Substitutions in a minibinder against muconolactone Delta-isomerase

The target is muconolactone Delta-isomerase from Actinomycetes.

Target sequence: MTSHFIVQIELAAPDDLSAETLVSLRAQETVRARELAEAGALIRLWRIPTRWANIGLWAADDEAALRSTLDSLPLRSLMTITISPVVRHPSDPDGDCNQRTDQR

Starting binder, 67 residues: MESLKEFLEKLKEYIKEKYGLDVSVEEMEKRYRKNGLVFPGMNERPELLIVAKEEDGEYYAEIYEFQ

Predicted structure:
């Protein structure tokens, strides 16, 4: 069973983190995020303008599995994470776009 | 030999010309002295990182654009 979550991530690098390390971690993060998107775990991702932050739509079996996945992110130690579980709302306009209802 | 401030003034002009950003030389100098990351990819350009380095008495910049 797959659950969905809105995940807000704020990032900050400590003052003593080397530039080489940050550059390397950001490059690794791009690769890891692509892997998670291909696996269906990361569904949507939006940058929050004016900050080093993002909001994403994620899928996982439960919140514990989601946290384990987020812990695998190369930049995890720089992140402050907020997780909100969500379900489809009956009024979601995009909820019907990928399905055809065949009734009577 | 070019001083750090002289280099950062040139880098400021380069950043303005190439990216349309006004960055503070004083702030870049503070960041350089902490860890070399003179532009940490904040505000409207979170994908852009600029690292200033010194090698053999010369300053240069490495510019990274992440997805």

All structures and effects on binding described here come from a prediction model, with none measured in the laboratory.

The first mutant of the binder is P46E + L49E + Q67D, and its predicted binding moves downward from that of the parent, the starting design. The substitutions add acidic side chains to a loop, the second strand and the C-terminus. Neither parent nor mutant is placed reliably on the target, so contacts cannot explain the decline.

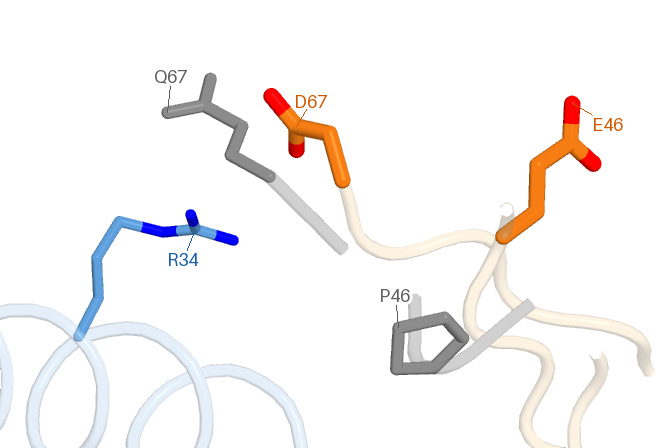
P46E and Q67D with target R34, the old binder overlaid on the new pose; in close-ups, old side chains are gray, new ones orange and target residues blue. Each close-up shows one of several predicted models, with close polar atoms joined by dashes; the text goes by what most predictions agree on, which may be fewer bonds.

As far as predicted binding goes, K34N + P46R + E47F is detrimental. The binder loses a positive charge in its second helix, gains one in the loop and trades an acid for an aromatic ring in the second strand. Its position remains uncertain.

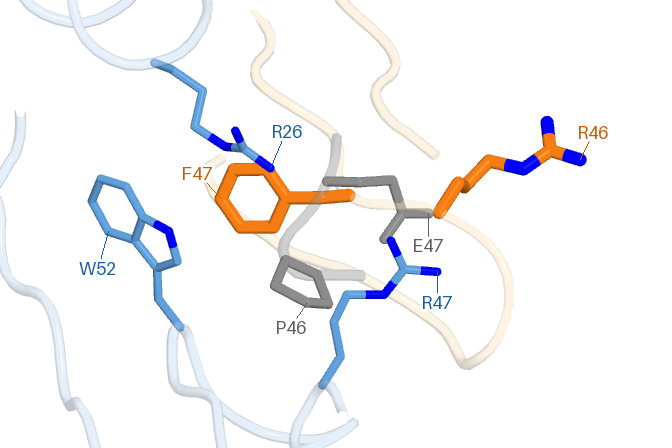
P46R and E47F with target R26, R47 and W52, the old binder overlaid on the new pose.

L37M + F66K renders the binder less potent in the model. A loop leucine becomes a more flexible methionine, and a third-strand aromatic becomes charged. Lost hydrophobic surface may matter, but there is no dependable complex to confirm it.

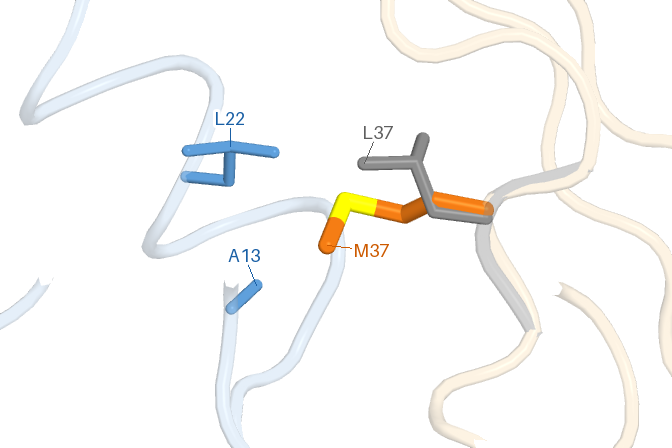
L37M with target A13 and L22, the old binder overlaid on the new pose.

Following K18E + M42S + L49A, predicted binding is reduced. This mutant reverses a charge in the first helix and shortens hydrophobic side chains in the first and second strands, again without a settled pose.

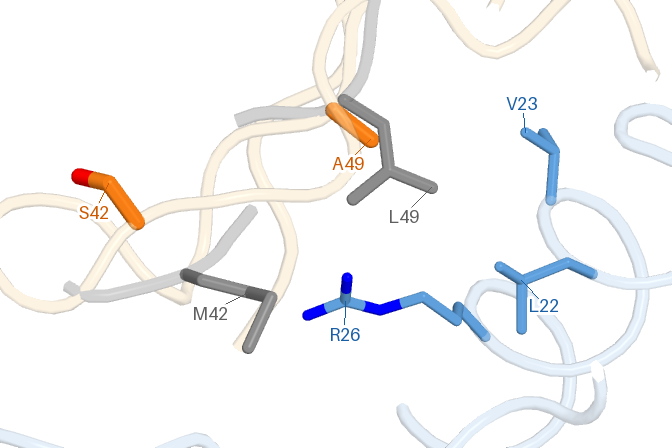
L49A and M42S with target L22, V23 and R26.

The binder with P46G + L49Y + F66I is a weaker predicted hit than the parent. Glycine loosens the loop, while an aromatic ring is added to the second strand and removed from the third. No trustworthy contacts emerge.

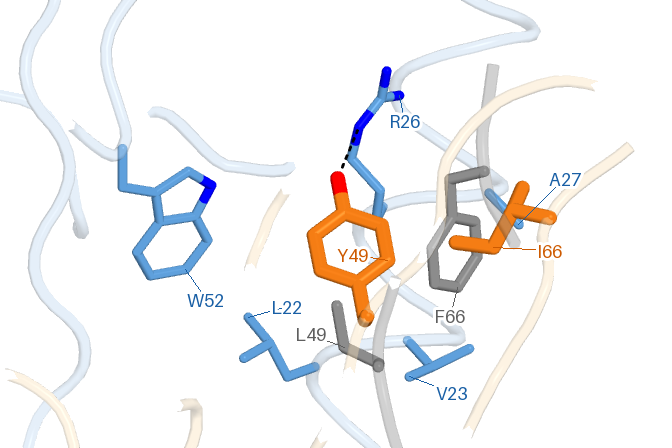
F66I and L49Y with target L22, V23, R26, A27 and W52.

E2M + P46G + Q67N brings essentially no change in predicted binding. A pose can now be read, in which binder G46 and N67 graze target R47, while M2, near the N-terminus, finds no lasting partner. These marginal contacts apparently add little, and the starting design remains the parent.

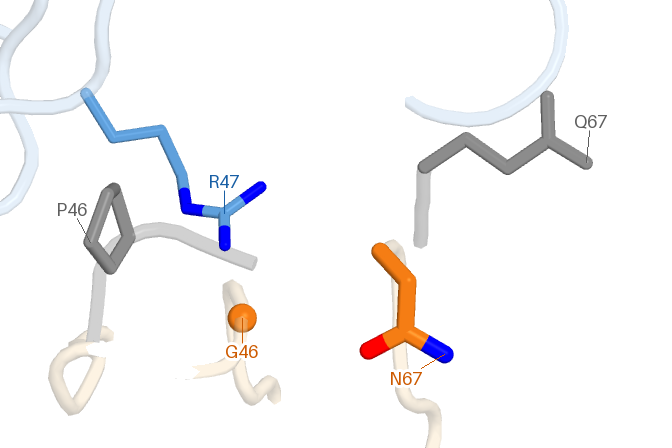
P46G and Q67N with target R47, the old binder overlaid on the new pose.

With N35L + E47V + F66H, modelled binding moves downward. Polar side chains in a loop and the second strand turn hydrophobic, and the third-strand phenylalanine gives way to a more polar ring. The placement is too uncertain to reveal a cause.

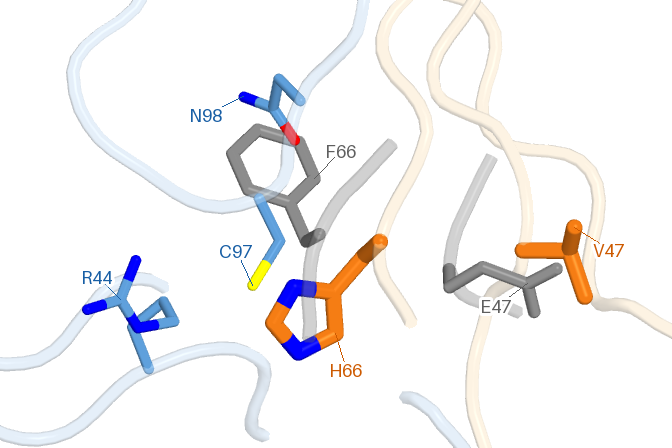
F66H and E47V with target R44, C97 and N98.

For predicted binding, K34G + L49A is detrimental. Glycine tends to destabilize helices, and alanine offers less packing surface than leucine. Either could contribute, though the model supplies no reliable interface.

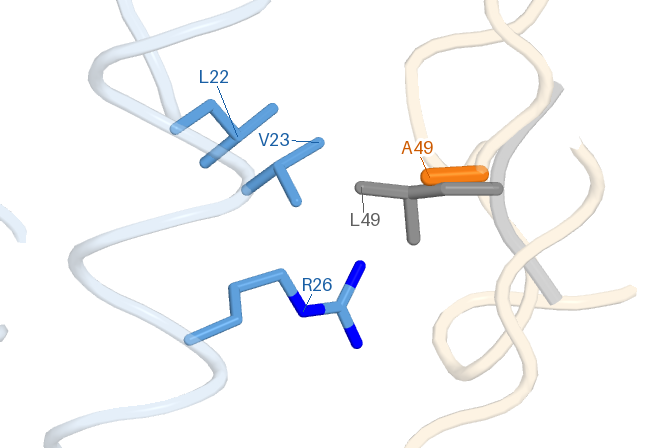
L49A with target L22, V23 and R26.

N35L + F66W makes the binder less potent by prediction. Removing a loop amide and enlarging the third-strand aromatic adds hydrophobic bulk but leaves the pose unresolved.

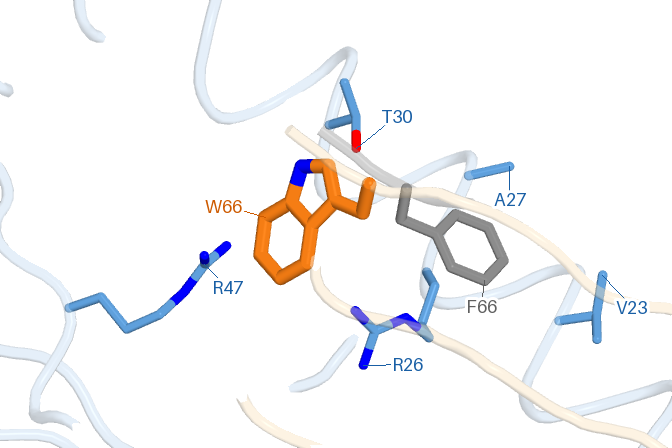
F66W with target V23, R26, A27, T30 and R47.

Following P40A + P46M, predicted binding is greatly enhanced, and this mutant becomes the parent. The binder now has a defined pose, with A40 in its first strand resting against target W52 and M46 in the loop brushing target R47. Proline restricts the backbone and lacks an amide hydrogen, so replacing it may let this segment fit the target. Earlier mutants that replaced P46 brought no gain, which points toward position 40, but neither substitution is tested alone.

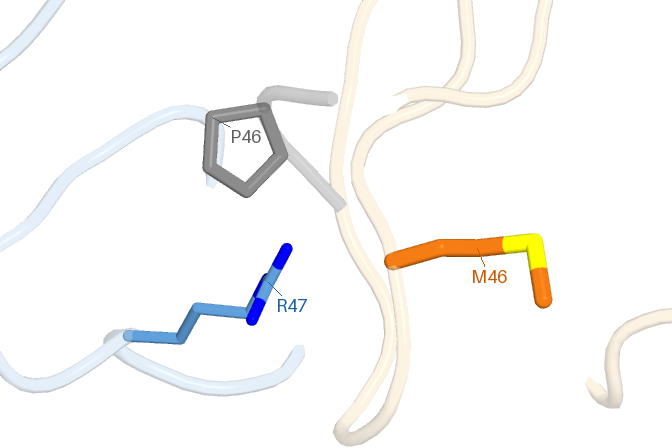
P46M with target R47, the old binder overlaid on the new pose.

The binder with L37R + K53R is a far weaker predicted hit than this new parent. Binder L37 packs against target L22, and K53, in the second strand, forms a salt bridge with target E20. The mutant loses its defined pose. Since arginine preserves the charge at 53, placing a charge against the target's leucine is the likelier problem.

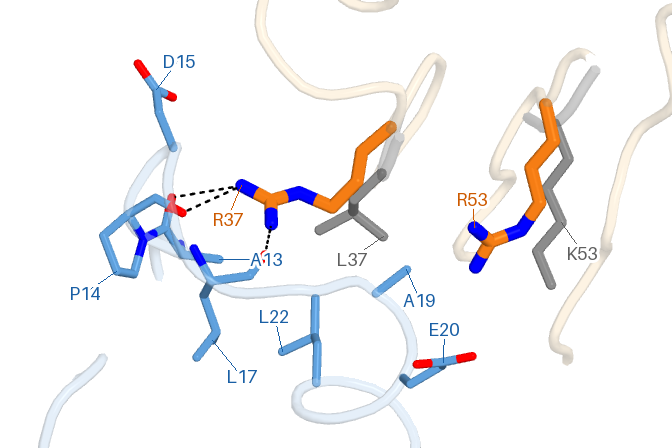
L37R and K53R with target A13, P14, D15, L17, A19, E20 and L22.

M46W + E47Y + Q67T is a large regression in predicted binding, with no reliable pose. In the parent, binder E47 lies against target R26 and W52, forming a salt bridge with the arginine and a hydrogen bond with the tryptophan. Tyrosine cannot supply that negative charge. The other substitutions may also contribute, since M46 lightly touches target R47 and the backbone of Q67 hydrogen-bonds to it.

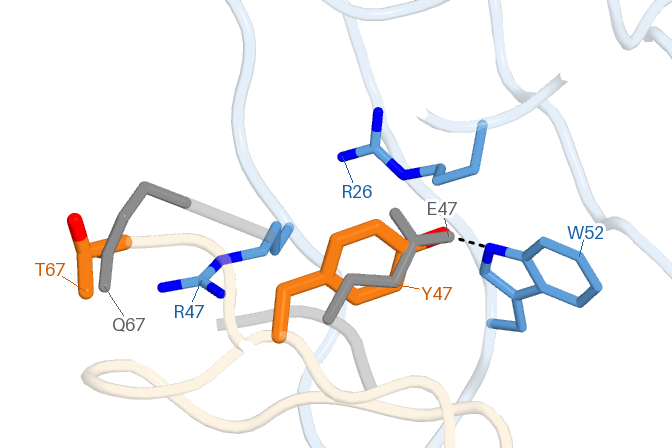
E47Y and Q67T with target R26, R47 and W52.

After A40G + E44Q + E47V, modelled binding moves sharply downward and the pose becomes uncertain. The binder gives up the methyl group that meets target W52, the acid that pairs with target R26, and a loop charge that skims target R47 and P49. The loss fits a need for glutamate at binder position 47, although the effects cannot be separated.

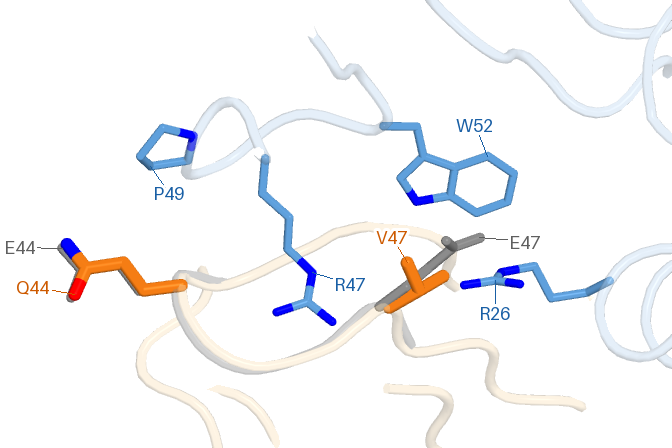
E47V and E44Q with target R26, R47, P49 and W52.

For predicted binding, R31E + M42D + N43M is strongly detrimental, and no firm pose survives. In the parent's second helix, R31 packs against target A13, hydrogen-bonds to the backbone of P14 and forms a salt bridge with D15, which could repel a glutamate. Binder M42 lies against target R47, W52 and A53 and makes a backbone-to-backbone hydrogen bond with T50; a short, charged aspartate may suit that enclosed spot poorly. Binder N43 only grazes target R47.

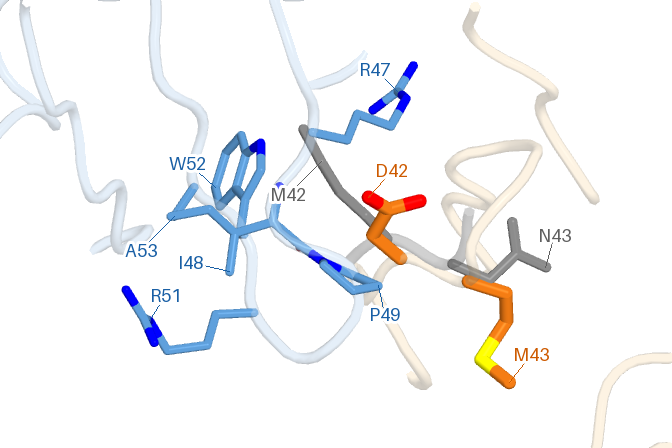
M42D and N43M with target R47, I48, P49, R51, W52 and A53.

N35F + Q67M renders the binder less potent in the model. Binder N35 hydrogen-bonds to the target backbone at P14 and L17, whereas phenylalanine merely packs against P14 and D15. Binder K34 also loses its packing against target D15. Because M67 keeps the backbone hydrogen bond to target R47, the lost amide at 35 is the more plausible cause.

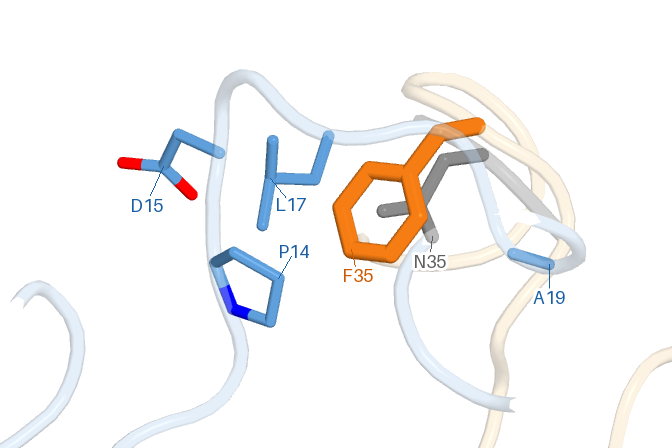
N35F with target P14, D15, L17 and A19.

Following R31H + M42Q + Q67D, predicted binding is greatly enhanced, and the mutant is carried forward as the parent. Like the methionine it replaces, binder Q42 packs against target R47 and W52. It also packs against R51 and hydrogen-bonds to R47 and to the backbone of I48, R51 and A53, although the bond to T50 is gone.

Glutamine has roughly methionine's reach but ends in an amide that both donates and accepts hydrogen bonds, which probably suits this target loop. Meanwhile, the backbone hydrogen bond from binder position 67 shifts from target R47 to R26, and H31 makes no steady contact, so the contacts of R31 are dispensable in this combination. Q42 is an appealing explanation for the gain, but no mutant isolates it.

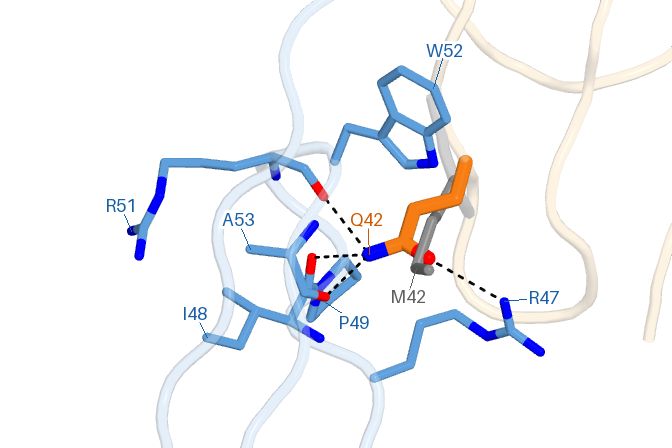
M42Q with target R47, I48, P49, R51, W52 and A53.

The binder with N43T + L49F is a weaker predicted hit than the parent. Binder F49 meets the same target residues as leucine, namely L22, V23, R26 and W52, and T43 grazes target R47 as asparagine does. Binder L37 even gains packing against target P14, and binder R45 a backbone hydrogen bond to target R47. The contacts do not explain the decline, though the rigid ring may fit less comfortably.

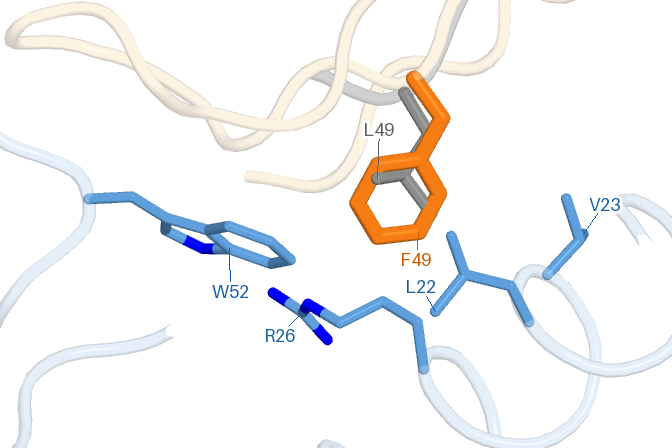
L49F with target L22, V23, R26 and W52.

L37M + A40Y is a large regression in predicted binding, leaving no dependable pose. In the parent, L37 meets target L22 and A40 meets target W52. Methionine is the conservative substitution, while tyrosine is much larger than alanine and may crowd the tryptophan.

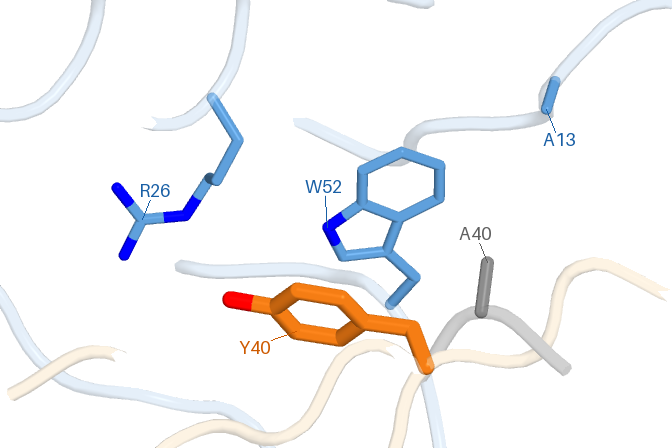
A40Y with target A13, R26 and W52.

With G41M + E44F, modelled binding moves sharply downward. Binder G41, in the first strand, lightly touches target W52, whereas M41 has no steady partner. F44 packs against target P49 just as glutamate does. Binder Q42 gains a backbone-to-backbone hydrogen bond with target T50, but binder K34 loses its salt bridge to target D15, and binder N35 its hydrogen bonds to the backbone of target P14 and L17. The added bulk may shift the binder enough to break these more distant contacts.

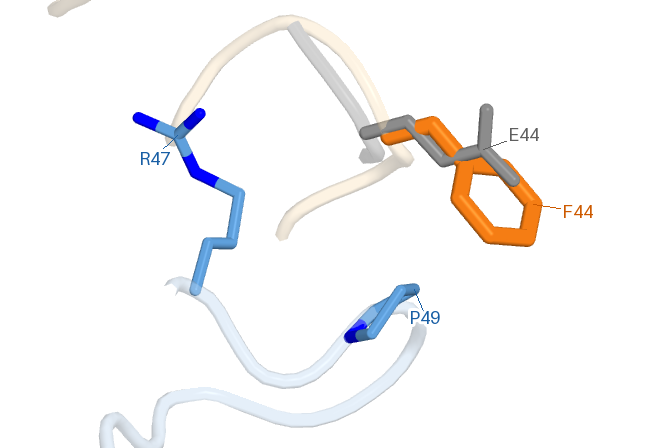
E44F with target R47 and P49.

The best design overall is therefore the starting binder with R31H + P40A + M42Q + P46M + Q67D. Its predicted binding is far better than at the start, and the model places its interface with confidence.

Final sequence: MESLKEFLEKLKEYIKEKYGLDVSVEEMEKHYRKNGLVFAGQNERMELLIVAKEEDGEYYAEIYEFD

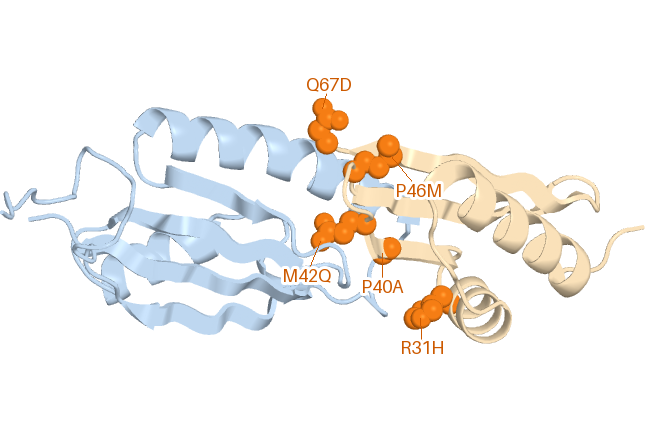
The final complex, with the target in pale blue, the binder in pale orange and side chains that differ from the start as orange spheres.

Against this target, the predictions favor a hydrophobic core of contacts bordered by well-matched polar groups. Binder L49 covers target L22, V23, R26 and W52. Along the same target helix, binder L37 meets L22, V51 meets A19, Y64 meets V23, and F66 meets R26 and A27. Beside target W52, the favored binder residues are small, with alanine at 40 and glycine at 41.

Among the binder's polar positions, the predictions favor glutamine at 42 for the target loop from R47 to A53, and glutamate at 47 for target R26 and W52. Asparagine at 35 satisfies the target backbone at P14 and L17, while lysine at 34 pairs with target D15. At the edges, binder E44 rests against target P49, and the backbone of D67 bonds to target R26.

The predictions disfavor proline or bulk at binder position 40, bulk at 41, a positive charge at 37, aspartate at 42, aromatic rings at 49, and hydrophobic replacements for N35 or E47. Because every mutant combines substitutions, each of these preferences is an inference rather than an isolated effect.